Edits to a minibinder against the transcription elongation factor GreAB

The binder covers a largely hydrophobic surface of the transcription elongation factor GreAB from an unclassified Flavobterium. Strands, loops and a stretch of helix bring together aromatic, leucine and proline side chains there, with lysines and acidic residues nearby. All structures and outcomes described here are computed, and none has been confirmed by experiment.

Target sequence: MKPIVKQTDYSIITNIIQSLPYYKKTKEVELMLEELKKAYIIPDDDIKADIIQMYSRFEVEDVDSKKTFTLSITPPEMADFKEKKISIFSPLAVGLFGYGKGMTVEWMLPGGFKKLYIKSVFLQQAVK

Starting binder sequence: SSAFERYLEEAIEIYREDPGASKNEILMEAYLRVTARGGEPRLTEEEVQEILRRIEELAEEDNQ

Predicted starting complex, target first:
Amino acid sequence: MKPIVKQTDYSIITNIIQSLPYYKKTKEVELMLEELKKAYIIPDDDIKADIIQMYSRFEVEDVDSKKTFTLSITPPEMADFKEKKISIFSPLAVGLFGYGKGMTVEWMLPGGFKKLYIKSVFLQQAVK
Amino acid sequence: SSAFERYLEEAIEIYREDPGASKNEILMEAYLRVTARGGEPRLTEEEVQEILRRIEELAEEDNQ
């Protein structure tokens, strides 16, 4: 399955990656580039809010434990777990970006493989 | 490693907040906390098992 990414997010993410110094180009940065290469890149007006995008707030459920996590995706410099904001280059964000409400994604963690169900997604206005 | 230390600190905090949490739940939430700013800490299988052993030790102490 291929992720769906709006043109503006594609441009923002690739520009961030291009500007990173070498020591910040982690495995997750490389994985995000690979996901973007295989993504359906669509016009901004065509993407639905229930697709996880930059600044989306979303709720995912661990299918096995039923535990849920409510988080939002941000550029790296805005990440702050106390505010439930994770970097676009966090492992979870790399796995979820471009997928949407009602989908289940498989995700490898320390300690094992997990199935995560995307329960809700809504787009928030970007906050500077 | 410093990644191991950060992971262990979060795992212990999560255990203390919810001693009934399973080992897998503790590892998952600690991972989310440690990786929120990006990147993945490189933990060996031995380091993961050591984190779990340290949590188990705390649980045994709490049952005394």
């Amino acid at each position: 399955m291929k992720p769906i990414v709006k043109q503006t997010d594609y441009s923002i993410i690739t520009n961030i990656i291009q500007s990173l110094p070498y020591y910040k180009k982690t495995k997750e940065v490389e994985l995000m580039l690979e996901e973007l290469k295989k993504a359906y890149i669509i016009p901004d007006d065509d993407i639905k809010a229930d697709i996880i995008q930059m600044y989306s707030r979303f709720e995912v459920e661990d299918v096995d434990s039923k535990k849920t996590f409510t988080l939002s995706i941000t550029p790296p410099e805005m990440a702050d777990f106390k505010e439930k904001k994770i970097s676009i280059f966090s492992p979870l964000a790399v796995g979820l970006f471009g997928y949407g409400k009602g989908m289940t994604v498989e995700w490898m963690l320390p300690g094992g493989f997990k199935k995560l169900y995307i329960k809700s997604v809504f787009l928030q206005q970007a906050v500077k | 490693s410093s990644a191991f230390e950060r992971y262990l600190e979060e795992a212990i905090e999560i255990y203390r907040e919810d001693p009934g949490a399973s080992k897998n739940e503790i590892l998952m939430e600690a991972y989310l906390r440690v990786t929120a700013r990006g990147g993945e800490p490189r933990l060996t299988e031995e380091e993961v098992q050591e984190i779990l052993r340290r949590i188990e030790e705390l649980a045994e102490e709490d049952n005394q």

The 64-residue binder docks mainly through its second helix, where Met28, Tyr31 and Leu32 together cover target Phe69, Pro91, Leu92, Trp107, Leu109 and Pro110. Edits always refer to the binder. Each variant is made from, and compared with, the baseline, meaning the best design so far.

The first variant is E29M/T35V/G39Q. In the binder's second helix, Glu29 has no steady partner and Thr35 rests on target Pro91, while Gly39, in the following loop, shares a backbone hydrogen bond with target Phe89. The variant ranks far worse. It cannot be placed reliably on the target, so no contacts are available to explain the loss.

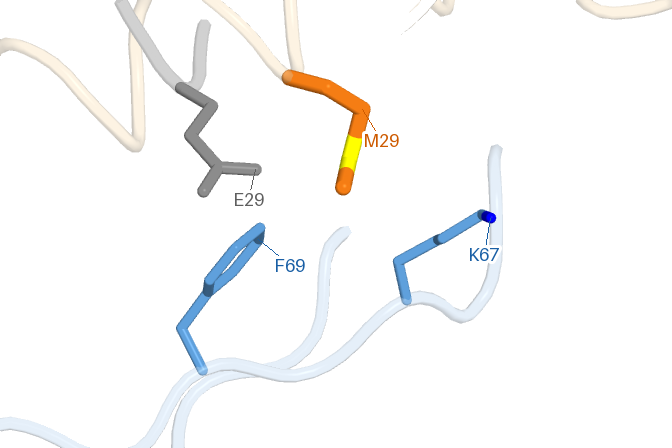
The E29M edit beside target Lys67 and Phe69, with the old side chain in gray, the new one in orange and target residues in blue. Each close-up shows one of several predicted models, with close polar atoms joined by dashes; only those that persist from model to model count as bonds in the text.

A36K/E40L changes binder Ala36, which lies against target Phe81 and shares a backbone hydrogen bond with target Ser87, and binder Glu40, a loop residue near the like charge of target Glu28. The pair is predicted to impair binding severely, leaving no well-defined complex. Lysine may be too large for a spot where the backbones meet, although its effect is not isolated.

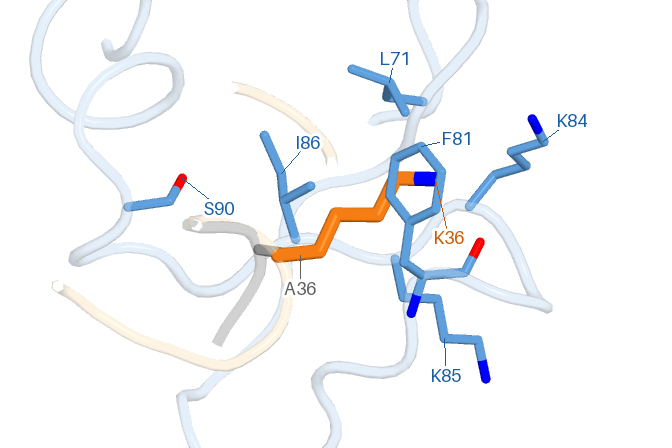
A36K, overlaid on the baseline pose, among target Phe81, Lys85, Ile86 and Ser90.

In D18E/L27F, the binder's loop residue Asp18 starts without a lasting contact, and its Leu27, in the second helix, only grazes target Pro110 and Gly111. This variant ranks far better and becomes the baseline. The new Phe27 lies against target Pro110, and the new Glu18 just reaches target Lys67. An aromatic face suits a proline ring and a longer acid can better approach a lysine, so either edit may contribute.

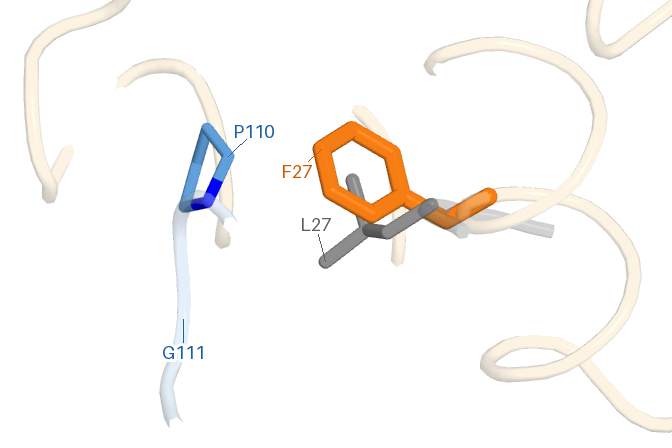
L27F next to target Pro110 and Gly111.

E18Q/M28Y/E29R alters binder Met28, which nestles against target Phe69, Trp107 and Lys114, and two acids. Both brush target Lys67, and binder Glu29 also skims target Phe81 and Lys84. The result is a far poorer predicted binder with no dependable placement. A rigid tyrosine may fit less well than flexible methionine, and the loss of negative charge may be unfavorable beside the lysines.

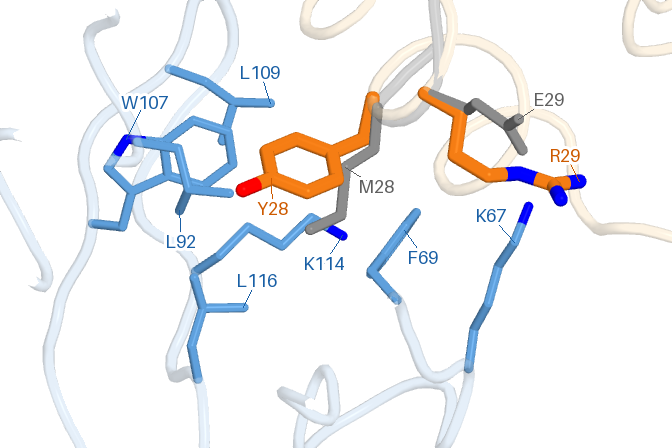
M28Y and E29R, overlaid on the baseline pose, with target Lys67, Phe69, Trp107 and Lys114.

Next comes L32I/R37G/E45N. Binder Leu32 contacts target Phe69, Phe81, Leu92 and Trp107; binder Arg37 hydrogen-bonds from the loop to the backbone of target Ala79; and binder Glu45, in the third helix, has no regular partner. The edits are predicted to stabilize the complex and are all kept. Isoleucine retains the contacts other than target Phe81, and glycine gives up the hydrogen bond. Binder Met28, Glu29 and Ala36 gain contacts with target Asp62, Phe69 and Ile86, respectively, suggesting that the helix settles more closely.

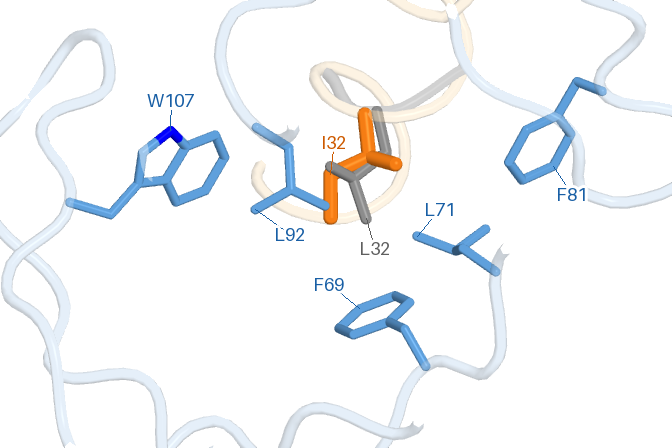
L32I amid target Phe69, Leu71, Phe81, Leu92 and Trp107.

E18D/R42W/V48I shortens binder Glu18, now in a salt bridge with target Lys67. It also replaces the binder's loop Arg42 and third-helix Val48, which lightly touch target Lys27 and Pro110, respectively. The variant ranks worse. Isoleucine makes fuller contact with the proline, but neither aspartate nor tryptophan finds a steady partner. The lost salt bridge plausibly outweighs the added packing.

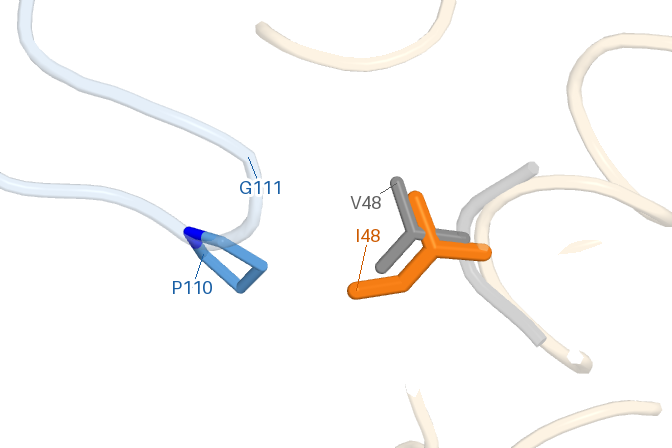
V48I beside target Pro110 and Gly111.

F27Y/A36L adds a hydroxyl to the binder ring lying on target Pro110 and enlarges binder Ala36, which sits against target Phe81 and Ile86. The combination is predicted to be strongly deleterious, and its docking is uncertain. As with lysine earlier, crowding at binder position 36 is a reasonable explanation, though the tyrosine may share the blame.

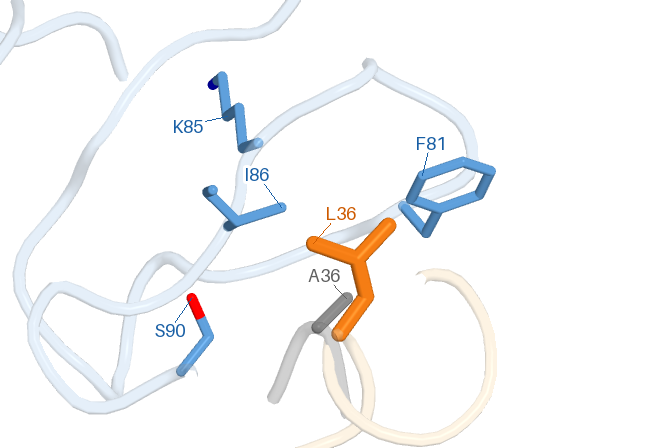
A36L, overlaid on the baseline pose, with target Phe81, Lys85, Ile86 and Ser90.

G37A/G38S/R42V changes binder loop residues that make only glancing contacts: the first with target Ala79 and Ser87, the second with target Ser87, Phe89 and Ser90, and the third with target Lys27. It ranks far worse and yields no credible bound arrangement. Glycine permits backbone angles that other residues disfavor, which this turn out of the helix may need.

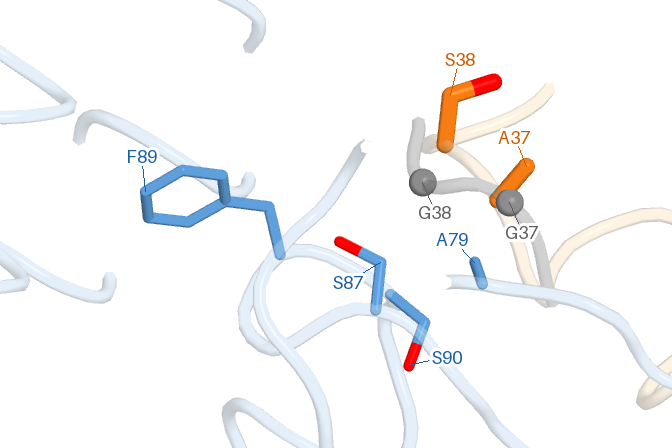
G37A and G38S near target Ala79, Ser87, Phe89 and Ser90.

S1M/N24D/G39E replaces binder Ser1 at the chain's start and Asn24 in the second helix, both without steady contacts, and binder Gly39, whose backbone bonds to target Phe89. The set is predicted to improve binding and is carried forward. The new Glu39 trades that bond for a salt bridge with target Lys24, and the new Asp24 grazes target Lys114. Better charge matching with these lysines is the likely reason.

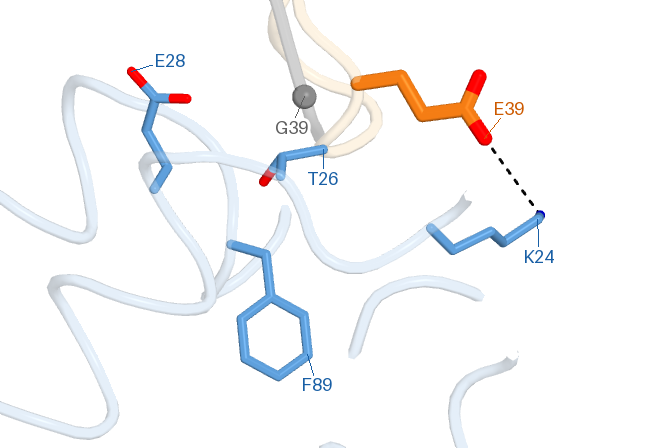
G39E with target Lys24, Thr26, Glu28 and Phe89.

E18M/T35V/E40K involves binder Glu18, paired with target Lys67, and binder Thr35 and Glu40, both against target Pro91, with the acid also near target Glu28. It is predicted to destabilize the complex greatly, and no clear binding mode emerges. Losing the salt bridge may contribute, as may losing the threonine hydroxyl, since T35V also appears in the first variant.

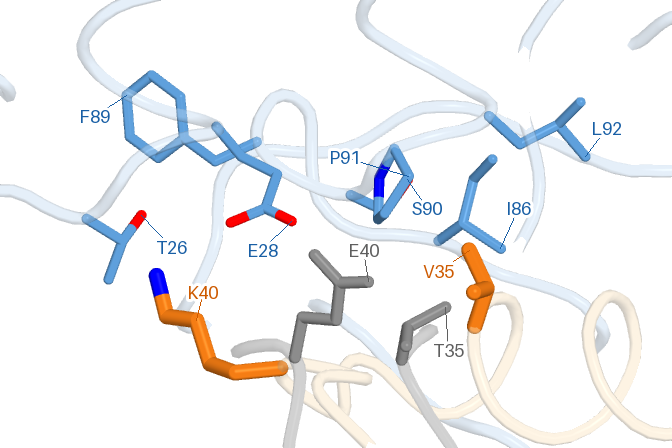
E40K and T35V near target Glu28, Ser90, Pro91 and Leu92.

F27L/G38N/E39K restores leucine where the binder's ring meets target Pro110, replaces the glycine skimming target Thr26, Ser87, Phe89 and Ser90, and reverses the charge paired with target Lys24. This is a much poorer predicted binder, whose position on the target is unresolved. Reduced packing, loop strain and charge repulsion are all possible causes.

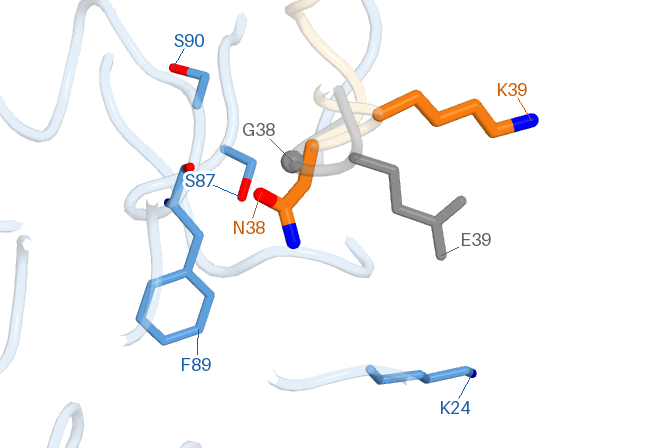
G38N and E39K beside target Lys24, Ser87, Phe89 and Ser90.

In E10M/D24N/E40R, binder Glu10 in the first helix has no lasting contact, binder Asp24 brushes target Lys114, and binder Glu40 lies by target Pro91 and Glu28. The edits are predicted to be about neutral, and the baseline stands. The new Arg40 forms a salt bridge with target Glu28, but the bridge from binder Glu39 to target Lys24 disappears, so gain and loss may cancel.

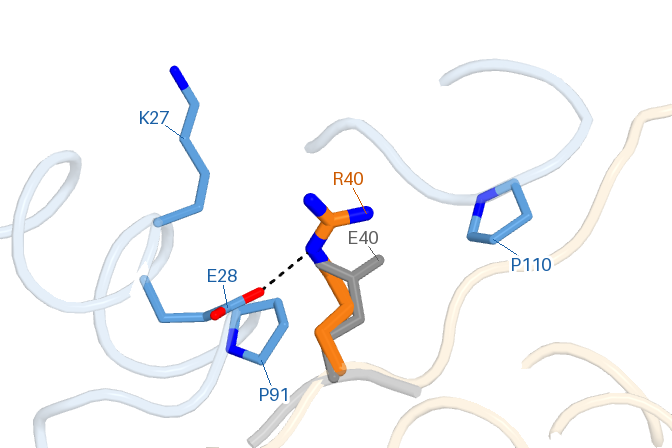
E40R with target Lys27, Glu28, Pro91 and Pro110.

G38T/E39W/V48D changes the binder's lightly engaged Gly38, its Glu39, bridged to target Lys24, and its Val48, now resting on target Pro110. The variant ranks far worse. Yet threonine hydrogen-bonds to target Ser87 and meets target Phe89, while tryptophan spreads over target Leu20, Lys24, Thr26 and Pro76. These contacts may not repay the loss of a salt bridge and a flexible glycine, or the cost of holding aspartate against a nonpolar proline.

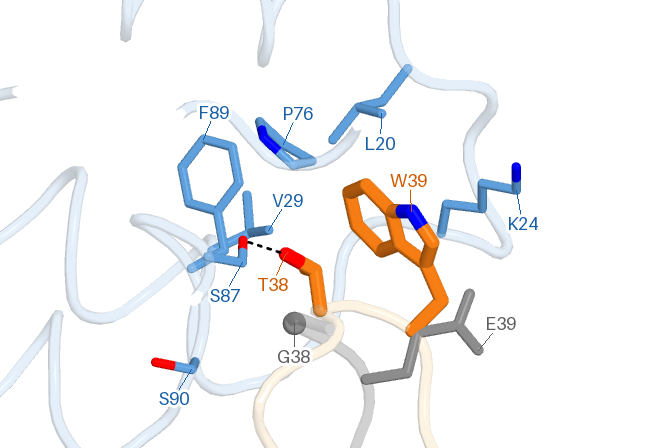
E39W and G38T among target Leu20, Lys24, Pro76, Ser87 and Phe89.

E18K/E25L/Y31L affects the binder's salt bridge to target Lys67, its Glu25, which touches target Ser65, and its Tyr31, which spans target Pro91, Trp107, Leu109 and Pro110. It is predicted to impair binding greatly. The new Lys18 faces a like charge, and binder Glu29 also loses its bridge to target Lys67. Binder Leu25 reaches target Lys67 and Phe69, but binder Leu31 misses target Pro91. Repulsion and reduced coverage probably both matter.

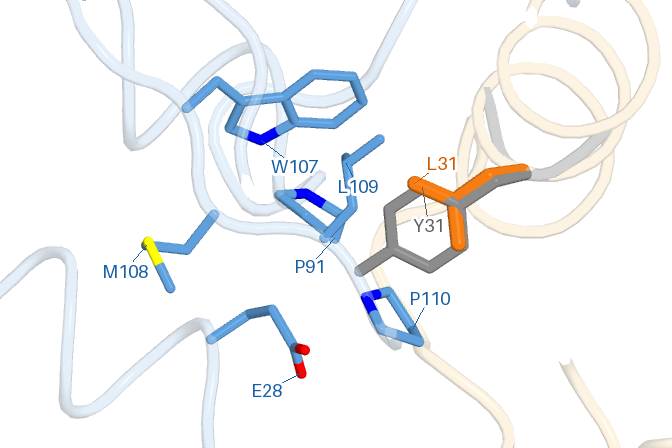
Y31L against target Pro91, Trp107, Leu109 and Pro110.

I32L/R33D edits neighbors in the second helix: binder Ile32, on target Phe69, Leu92 and Trp107, and binder Arg33, on target Phe81. The pair ranks worse. Both new side chains touch target Phe81, but binder Met28 and Glu29 lose their respective contacts with target Asp62 and Phe69. Those contacts arrived along with isoleucine, which suggests that it seats the helix better, though R33D is an alternative cause.

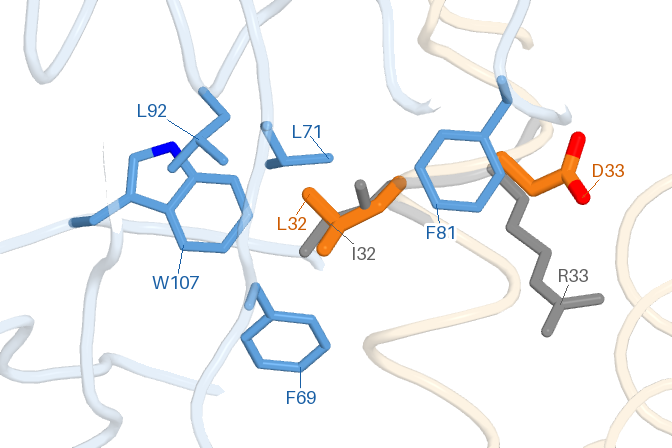
I32L and R33D with target Phe69, Phe81, Leu92 and Trp107.

D24Q/E29A/T35I replaces binder Asp24, at the edge of target Lys114; binder Glu29, which pairs with target Lys67 and leans on target Phe69; and binder Thr35, on target Pro91. The set is predicted to be highly deleterious, with no trustworthy docking. Removing acids near lysines and replacing the small polar threonine could each be responsible.

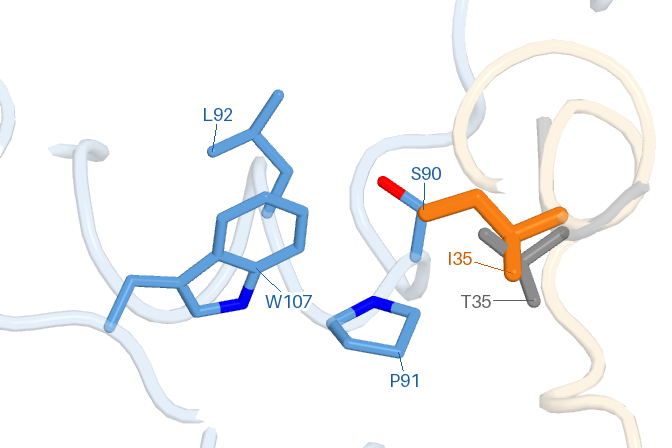
T35I beside target Ser90, Pro91, Leu92 and Trp107.

Y31W/E40D enlarges the binder ring covering target Pro91, Trp107, Leu109 and Pro110, and shortens the acid near target Glu28 and Pro91. It ranks far worse. Tryptophan gains target Leu92 and some contacts form elsewhere, but binder positions 28, 31 and 32 all lose target Trp107, and aspartate still faces a like charge. The larger ring may lever the helix away from the hydrophobic patch.

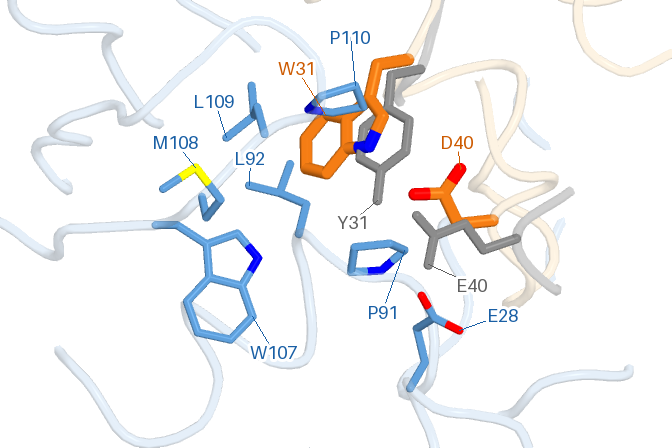
Y31W and E40D with target Glu28, Pro91, Leu92, Trp107 and Pro110.

The best design overall carries S1M/D18E/N24D/L27F/L32I/R37G/G39E/E45N. It ranks far better than the starting design, and its interface is predicted with confidence.

Final binder sequence: MSAFERYLEEAIEIYREEPGASKDEIFMEAYIRVTAGGEEPRLTNEEVQEILRRIEELAEEDNQ

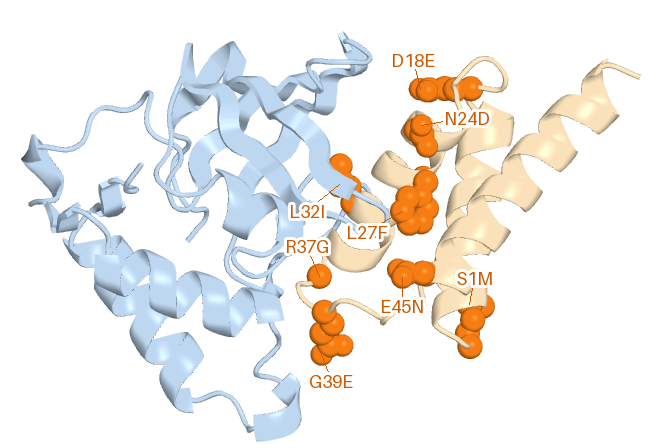
The whole final complex, with the target in pale blue, the binder in pale orange and side chains that differ from the start as orange spheres.

The predictions favor a binder whose second helix fits closely over target Phe69, Pro91, Leu92, Trp107, Leu109 and Pro110. On the binder, this means phenylalanine at 27, flexible methionine at 28, tyrosine at 31 and isoleucine at 32, followed by small Thr35 and Ala36 and glycines at 37 and 38. Around that core, they favor binder glutamates at 18 and 29 for target Lys67, and at 39 for target Lys24.

Because every variant combines edits, the preferences at single positions remain inferences. With that caveat, the predictions argue against bulk at binder position 36, a purely hydrophobic side chain at 35, leucine or tryptophan at 31, replacing the glycine at 38, and shortening, neutralizing or reversing the acids that pair with target lysines. Added contacts appear to be worth little when they cost those salt bridges or the hold on target Trp107.